Interviewer: The target is a nodulation protein from Rhizobium, with this sequence: MARSNRREAGRRRLAMRLPQMRKLIMAACDPLQLELFEAYQMAVEARDAVQRQRCNPNLVREYDETCFEIEQHVIRAIREPAFA

The starting nanobody is: QVQLQESGGGLVQPGSSLRLSCAASGFAFPVYRMHWVRQAPGKGPEWVSSISSNGGTTNYATSVKGRFSISRDNPSKTLYLQMNSLRPEDSAVYYCAAGLLNGPYDDLDLYDYRGQGTQVTVSS

Predicted complex (target, then binder):
């Protein structure tokens, strides 16, 4: 998947996951925030791929933790002045 | 441009302390797991320590546990390694490395990003 496609897929997933922040997520254009969207999509894809195999629950849990940490960083970054 | 720049190495005597720093730029440092990996001359690389993205979980190789302390400051995008009670066998080039979904590894090429290293030499 092209880098820009992953960024926009991650943006849409985060907007659905964090609906109270949807407008801010959809408007974000800071390069480091765009990297967070790409990182989120990569982590979701990796988790879903391992989960479909149904043989490595510890790795699924690790990738769930990565997704959660990215979500929390997005929430924090939106509330920091760098977005304003 | 992604950069990881280590600093703080040097030549010290056994029993001394050193603090290594790794300055990060060009990627979302706060969401990456960070690692220190060292490589002595003529030897394979050896994982030393890791820290979770928020700093809440740390892990150490048995050879350094109790002597080394890993930390990070996400606002300044800096990773640290405090090395106490240094021994000659700690002599190596120390690299910082970043992994979003991967690690810890001994092999530096398996991480997403790595630095160029800083030399630590412990000698009488």
């Amino acid at each position: 998947m092209a880098r820009s496609n992953r960024r926009e897929a991650g943006r849409r997933r985060l907007a659905m996951r964090l609906p109270q922040m949807r407008k801010l997520i959809m408007a974000a254009c800071d390069p480091l925030q765009l990297e967070l969207f790409e990182a989120y999509q990569m982590a979701v894809e990796a988790r879903d791929a391992v989960q479909r195999q149904r043989c490595n629950p510890n790795l699924v849990r690790e990738y769930d933790e990565t997704c959660f940490e990215i979500e929390q960083h997005v929430i924090r970054a939106i509330r920091e002045p760098a977005f304003a | 441009q992604v950069q990881l720049q280590e600093s703080g190495g040097g030549l010290v005597q056994p029993g001394s302390s050193l603090r290594l720093s790794c300055a990060a730029s060009g990627f979302a440092f706060p969401v990456y797991r960070m690692h220190w990996v060292r490589q002595a001359p003529g030897k394979g690389p050896e994982w030393v320590s890791s820290i979770s993205s928020n700093g809440g979980t740390t892990n150490y190789a048995t050879s350094v546990k109790g002597r080394f302390s890993i930390s990070r400051d996400n606002p300044s995008k800096t990773l640290y390694l405090q090395m106490n009670s240094l021994r000659p066998e700690d002599s190596a080039v120390y690299y910082c490395a970043a992994g979003l979904l991967n690690g810890p590894y001994d092999d530096l090429d398996l991480y997403d990003y790595r630095g160029q290293g800083t030399q630590v030499t412990v000698s009488s």

Designer: All structures and outcomes here are computed predictions, untested by experiment.

Interviewer: Numbering sequentially along each chain, what happens with alanine in place of both Ser53 and Gly103 in the nanobody?

Designer: The candidate scores about level with the start, which remains the working design. Either side chain at 53, in CDR2, only grazes target Glu69, and position 103, in CDR3, makes no lasting contact. Binder Ala28 loses its backbone hydrogen bond to target Glu35 at no apparent cost.

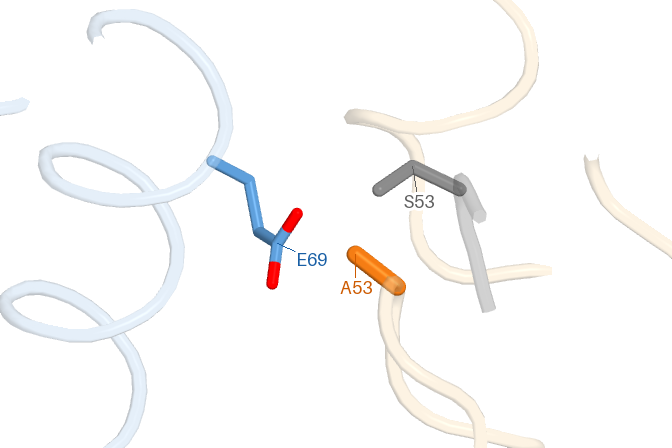
Alanine (orange) in place of Ser53 (gray), with target Glu69 (blue). Only one of the repeated predictions is pictured each time, with dashes for its possible hydrogen bonds; the text follows the consensus of the predictions, so the two can differ.

Interviewer: And phenylalanine in place of Tyr32, with threonine in place of Leu101?

Designer: That scores far above the start and becomes the working design. In CDR1, Tyr32 brushes target Glu35, whereas Phe32 rests against Met42. In CDR3, Leu101 covers target Met42, Ala43 and Tyr63, while the smaller, polar threonine meets Glu62 and Tyr63 and hydrogen-bonds to Thr66.

The pose shifts, giving up some CDR1 contacts, but binder Leu100 reaches target Ala43, and framework Lys77 forms a salt bridge with target Glu35. Neither substitution can take the credit alone.

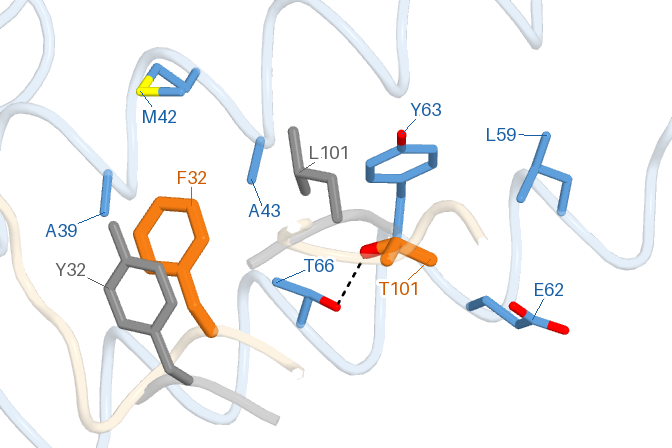
Threonine in place of Leu101 and phenylalanine in place of Tyr32, with target Met42, Glu62, Tyr63 and Thr66.

Interviewer: What about arginine in place of Leu100?

Designer: It comes out far behind in the prediction. This CDR3 leucine nestles against target Met42, Ala43 and Thr66, and with arginine the nanobody cannot be placed reliably. A long, charged side chain probably suits that largely nonpolar patch poorly.

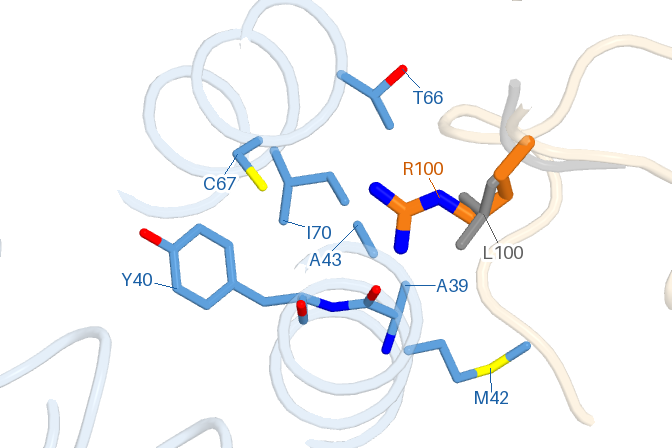
Arginine in place of Leu100, overlaid on the earlier pose, with target Met42, Ala43 and Thr66.

Interviewer: Alanine in place of Phe27?

Designer: That is expected to reduce affinity sharply. Phe27 only skims target Glu35, yet alanine leaves the pose uncertain. Contacts don't explain this; perhaps the ring supports the shape of CDR1.

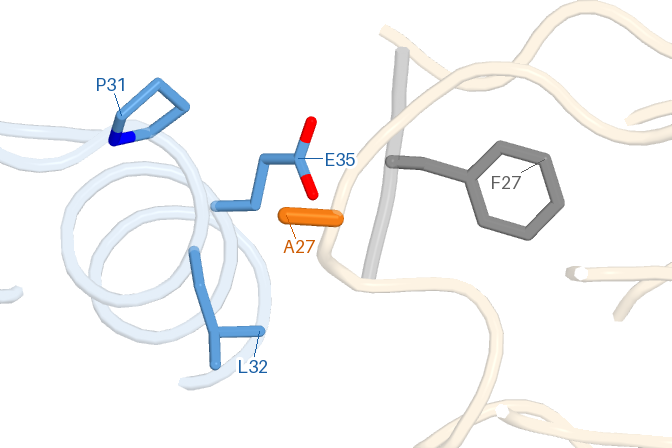
Alanine in place of Phe27, overlaid on the earlier pose, with target Pro31, Leu32 and Glu35.

Interviewer: How about threonine in place of Ala28 and tyrosine in place of Phe32?

Designer: The pair scores below the working design. The nanobody sits differently, with position 28 moving from target Glu35 and Leu36 to Ala39 and Met42. Either ring at 32 touches target Met42. Branched threonine may fit alanine's spot poorly, but its effect isn't isolated.

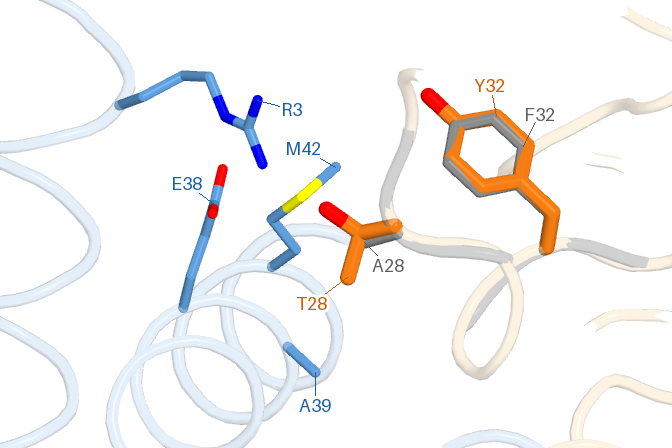
Threonine in place of Ala28 and tyrosine in place of Phe32, with the old binder overlaid on the new pose beside target Glu38, Ala39 and Met42.

Interviewer: Leucine in place of both Phe27 and Arg33?

Designer: This candidate falls far behind. Leu27 still grazes target Glu35, but uncharged Leu33 cannot keep arginine's salt bridge from CDR1 to target Glu62. Binder Thr101 also loses its contacts with target Glu62 and Thr66. Both substitutions may contribute.

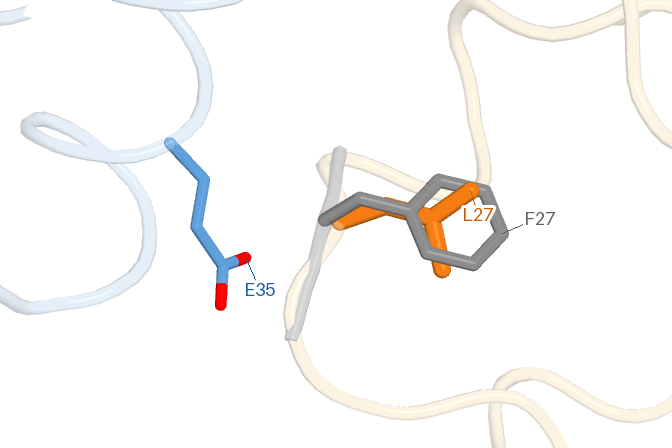
Leucine in place of Phe27, with target Glu35.

Interviewer: What does aspartate in place of Leu100 do?

Designer: Predicted affinity drops steeply. No dependable pose replaces leucine's fit against target Met42, Ala43 and Thr66, plausibly because burying a carboxylate there is costly.

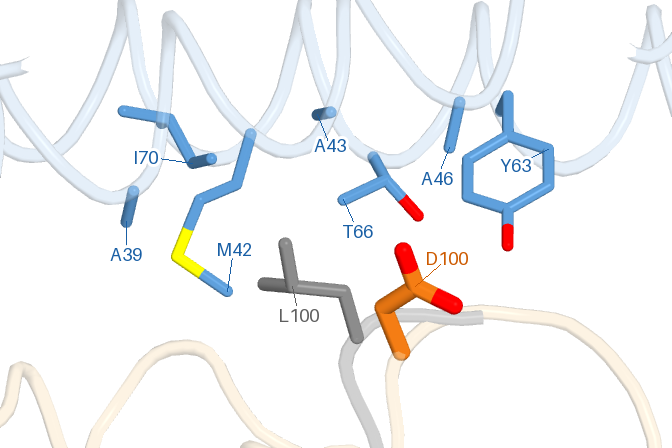
Aspartate in place of Leu100, overlaid on the earlier pose, with target Met42, Ala43 and Thr66.

Interviewer: And isoleucine in place of Leu100?

Designer: It scores far below the working design, with no trustworthy placement. Isoleucine matches leucine in size and greasiness but branches nearer the backbone, which suggests that this patch also selects for shape.

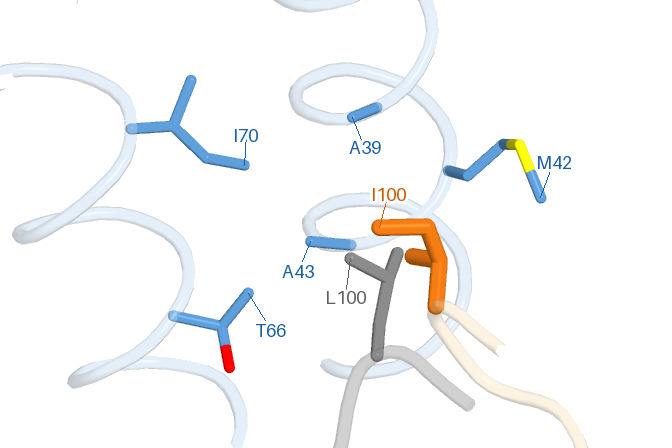
Isoleucine in place of Leu100, with target Met42, Ala43 and Thr66.

Interviewer: Tyrosine in place of Leu100?

Designer: That comes out far behind too, and its pose is unresolved. The long, rigid phenol side chain may be unable to reproduce leucine's fit.

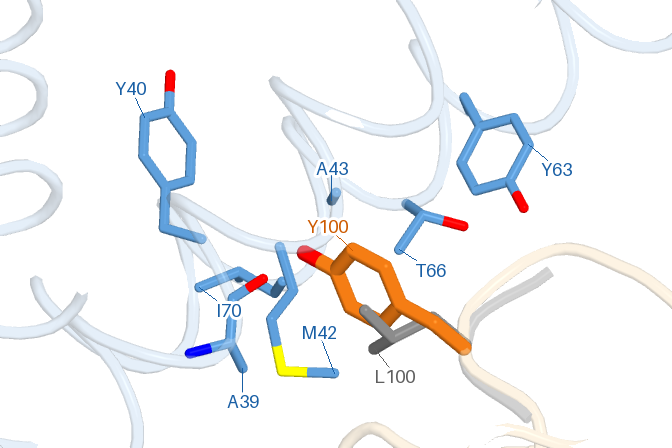
Tyrosine in place of Leu100, overlaid on the earlier pose, with target Met42, Ala43 and Tyr63.

Interviewer: What about asparagine in place of Pro30?

Designer: It is expected to enhance affinity greatly, and joins Phe32 and Thr101 in the working design. Proline lightly touches target Glu69 and His73, and asparagine just as lightly touches Leu36 and His73, so direct contacts explain little.

Elsewhere, binder Arg33 switches its salt bridge from target Glu62 to Glu69 and hydrogen-bonds to Thr66, while binder Thr101 loses its own bond there. Leu100 gains contact with target Tyr63. Removing proline's backbone constraint may let CDR1 settle differently.

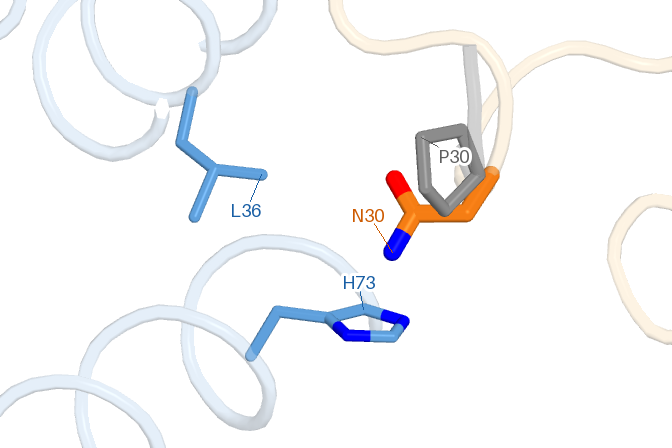
Asparagine in place of Pro30, with target Leu36 and His73.

Interviewer: Tyrosine in place of Arg33, with leucine in place of Thr101?

Designer: Together they score below the new working design. Tyr33 keeps neither of arginine's links to target Thr66 and Glu69. Leu101 retains target Glu62 and Tyr63 but not Leu59, and binder Ser53 and Leu100 lose hydrogen bonds. A thinner polar network may be responsible.

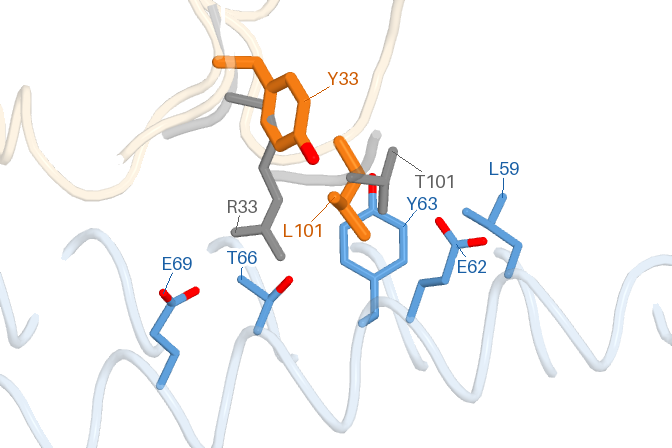
Leucine in place of Thr101 and tyrosine in place of Arg33, with target Leu59, Glu62, Thr66 and Glu69.

Interviewer: Arginine in place of Ala28?

Designer: The prediction puts it far behind. Alanine tucks against target Glu35 and Leu36, while arginine yields no reliable pose. Despite the nearby negative charge, there may be too little room.

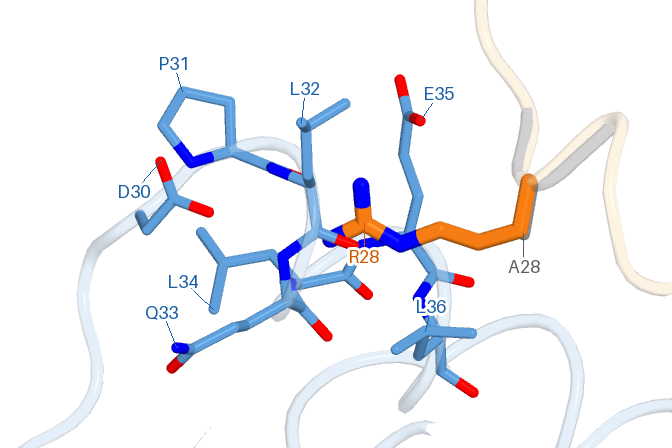
Arginine in place of Ala28, overlaid on the earlier pose, with target Leu32, Glu35 and Leu36.

Interviewer: How do valine in place of Arg33 and phenylalanine in place of Leu100 fare?

Designer: They score far below the working design. Phe100 keeps leucine's contacts and adds target Ala39, but short, nonpolar Val33 loses target Thr66 and Glu69. Those missing bonds could explain the drop, though the ring may share the blame.

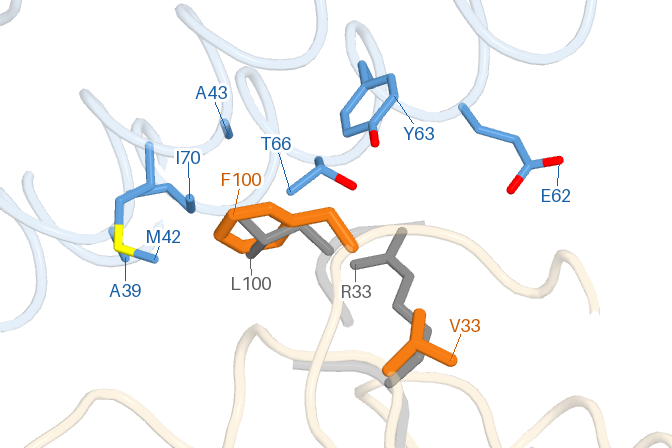
Phenylalanine in place of Leu100 and valine in place of Arg33, with target Ala39, Met42 and Thr66.

Interviewer: Isoleucine in place of Tyr105 and asparagine in place of Tyr113?

Designer: These are expected to reduce affinity substantially. Tyr105 brushes target Leu59 and Tyr113 lies against target Met42, while neither replacement holds a contact. Binder Leu110 and Tyr111 now meet that methionine and Asp112 leaves it, so the tyrosines may help organize CDR3.

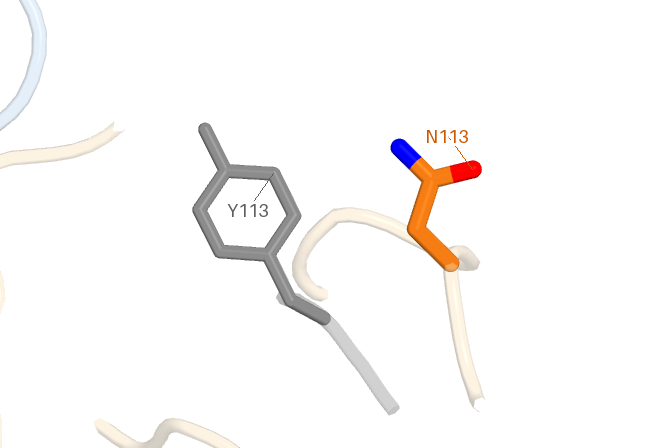
Asparagine in place of Tyr113, with the old binder overlaid on the new pose and no target residue close enough to draw.

Interviewer: Asparagine in place of Phe27?

Designer: It lands far behind, without a credible pose. Phenylalanine's faint contact with target Glu35 hardly accounts for that. As with alanine, the loop may miss a bulky hydrophobic support.

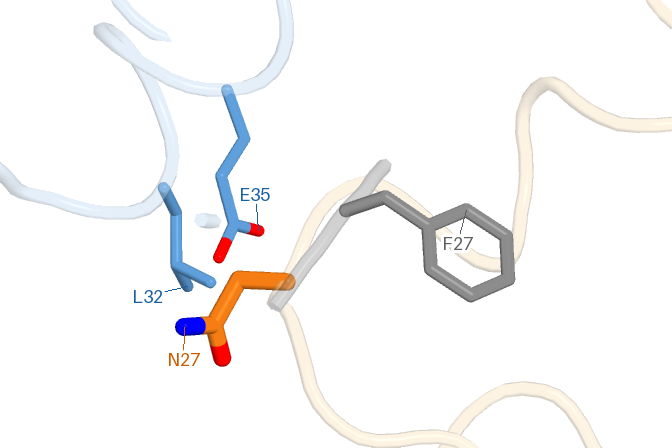
Asparagine in place of Phe27, overlaid on the earlier pose, with target Leu32 and Glu35.

Interviewer: And glycine in place of Ser53?

Designer: The prediction is essentially unchanged, and the working design keeps serine. Its hydrogen bond to target Glu69 disappears with glycine, so that bond seems dispensable.

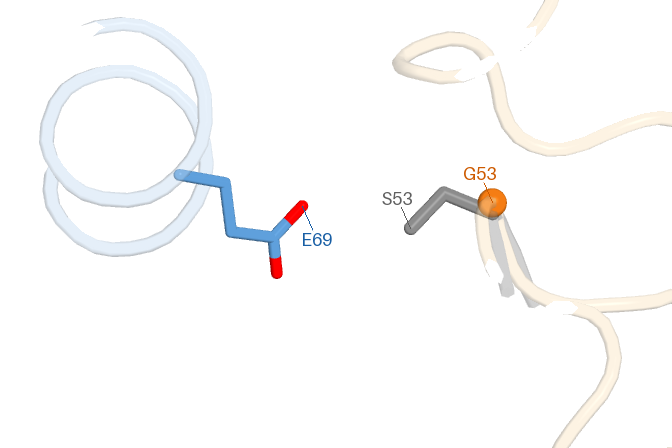
Glycine in place of Ser53, with target Glu69.

Interviewer: Glycine in place of Asn30, with serine in place of Arg33?

Designer: That candidate scores below the working design. Position 30 remains peripheral, grazing target Glu69 and His73. Ser33 loses arginine's bonds to target Thr66 and Glu69, probably lacking the reach and charge, although glycine's flexibility could also matter.

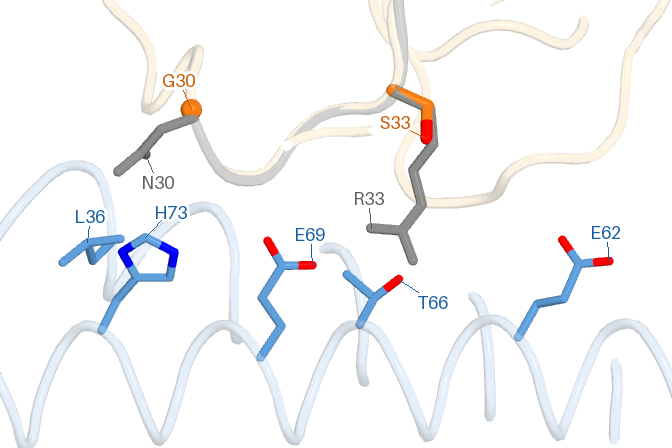
Serine in place of Arg33 and glycine in place of Asn30, with target Thr66, Glu69 and His73.

Interviewer: Which design ranks highest overall?

Designer: The one carrying Asn30, Phe32 and Thr101, which scores far above the start and has a confidently predicted interface: QVQLQESGGGLVQPGSSLRLSCAASGFAFNVFRMHWVRQAPGKGPEWVSSISSNGGTTNYATSVKGRFSISRDNPSKTLYLQMNSLRPEDSAVYYCAAGLTNGPYDDLDLYDYRGQGTQVTVSS

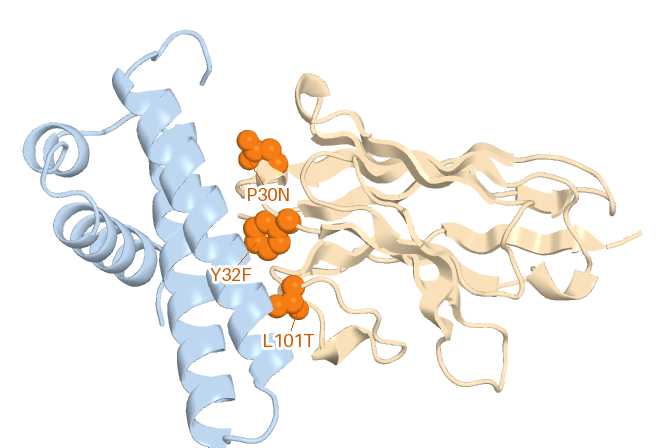
The whole complex, with the target pale blue, the binder pale orange and side chains that differ from the start as orange spheres.

Interviewer: So what does this target want from a binder?

Designer: The predictions favor leucine at binder position 100, against the target's helical patch of Met42, Ala43, Tyr63 and Thr66. They also favor arginine at 33, reaching target Thr66 and Glu69. Every candidate lacking it falls behind, though each carries a second substitution.

Around that center, they favor a small alanine at 28 beside target Glu35 and Leu36, phenylalanine at 27, and asparagine over proline at 30. Phe32 and Thr101 are supported as a pair, as are Tyr105 and Tyr113, while position 53 tolerates other small residues.

They argue against charge, early branching or tyrosine at 100, a long side chain at 28, and removing the ring at 27, however little of the target it touches.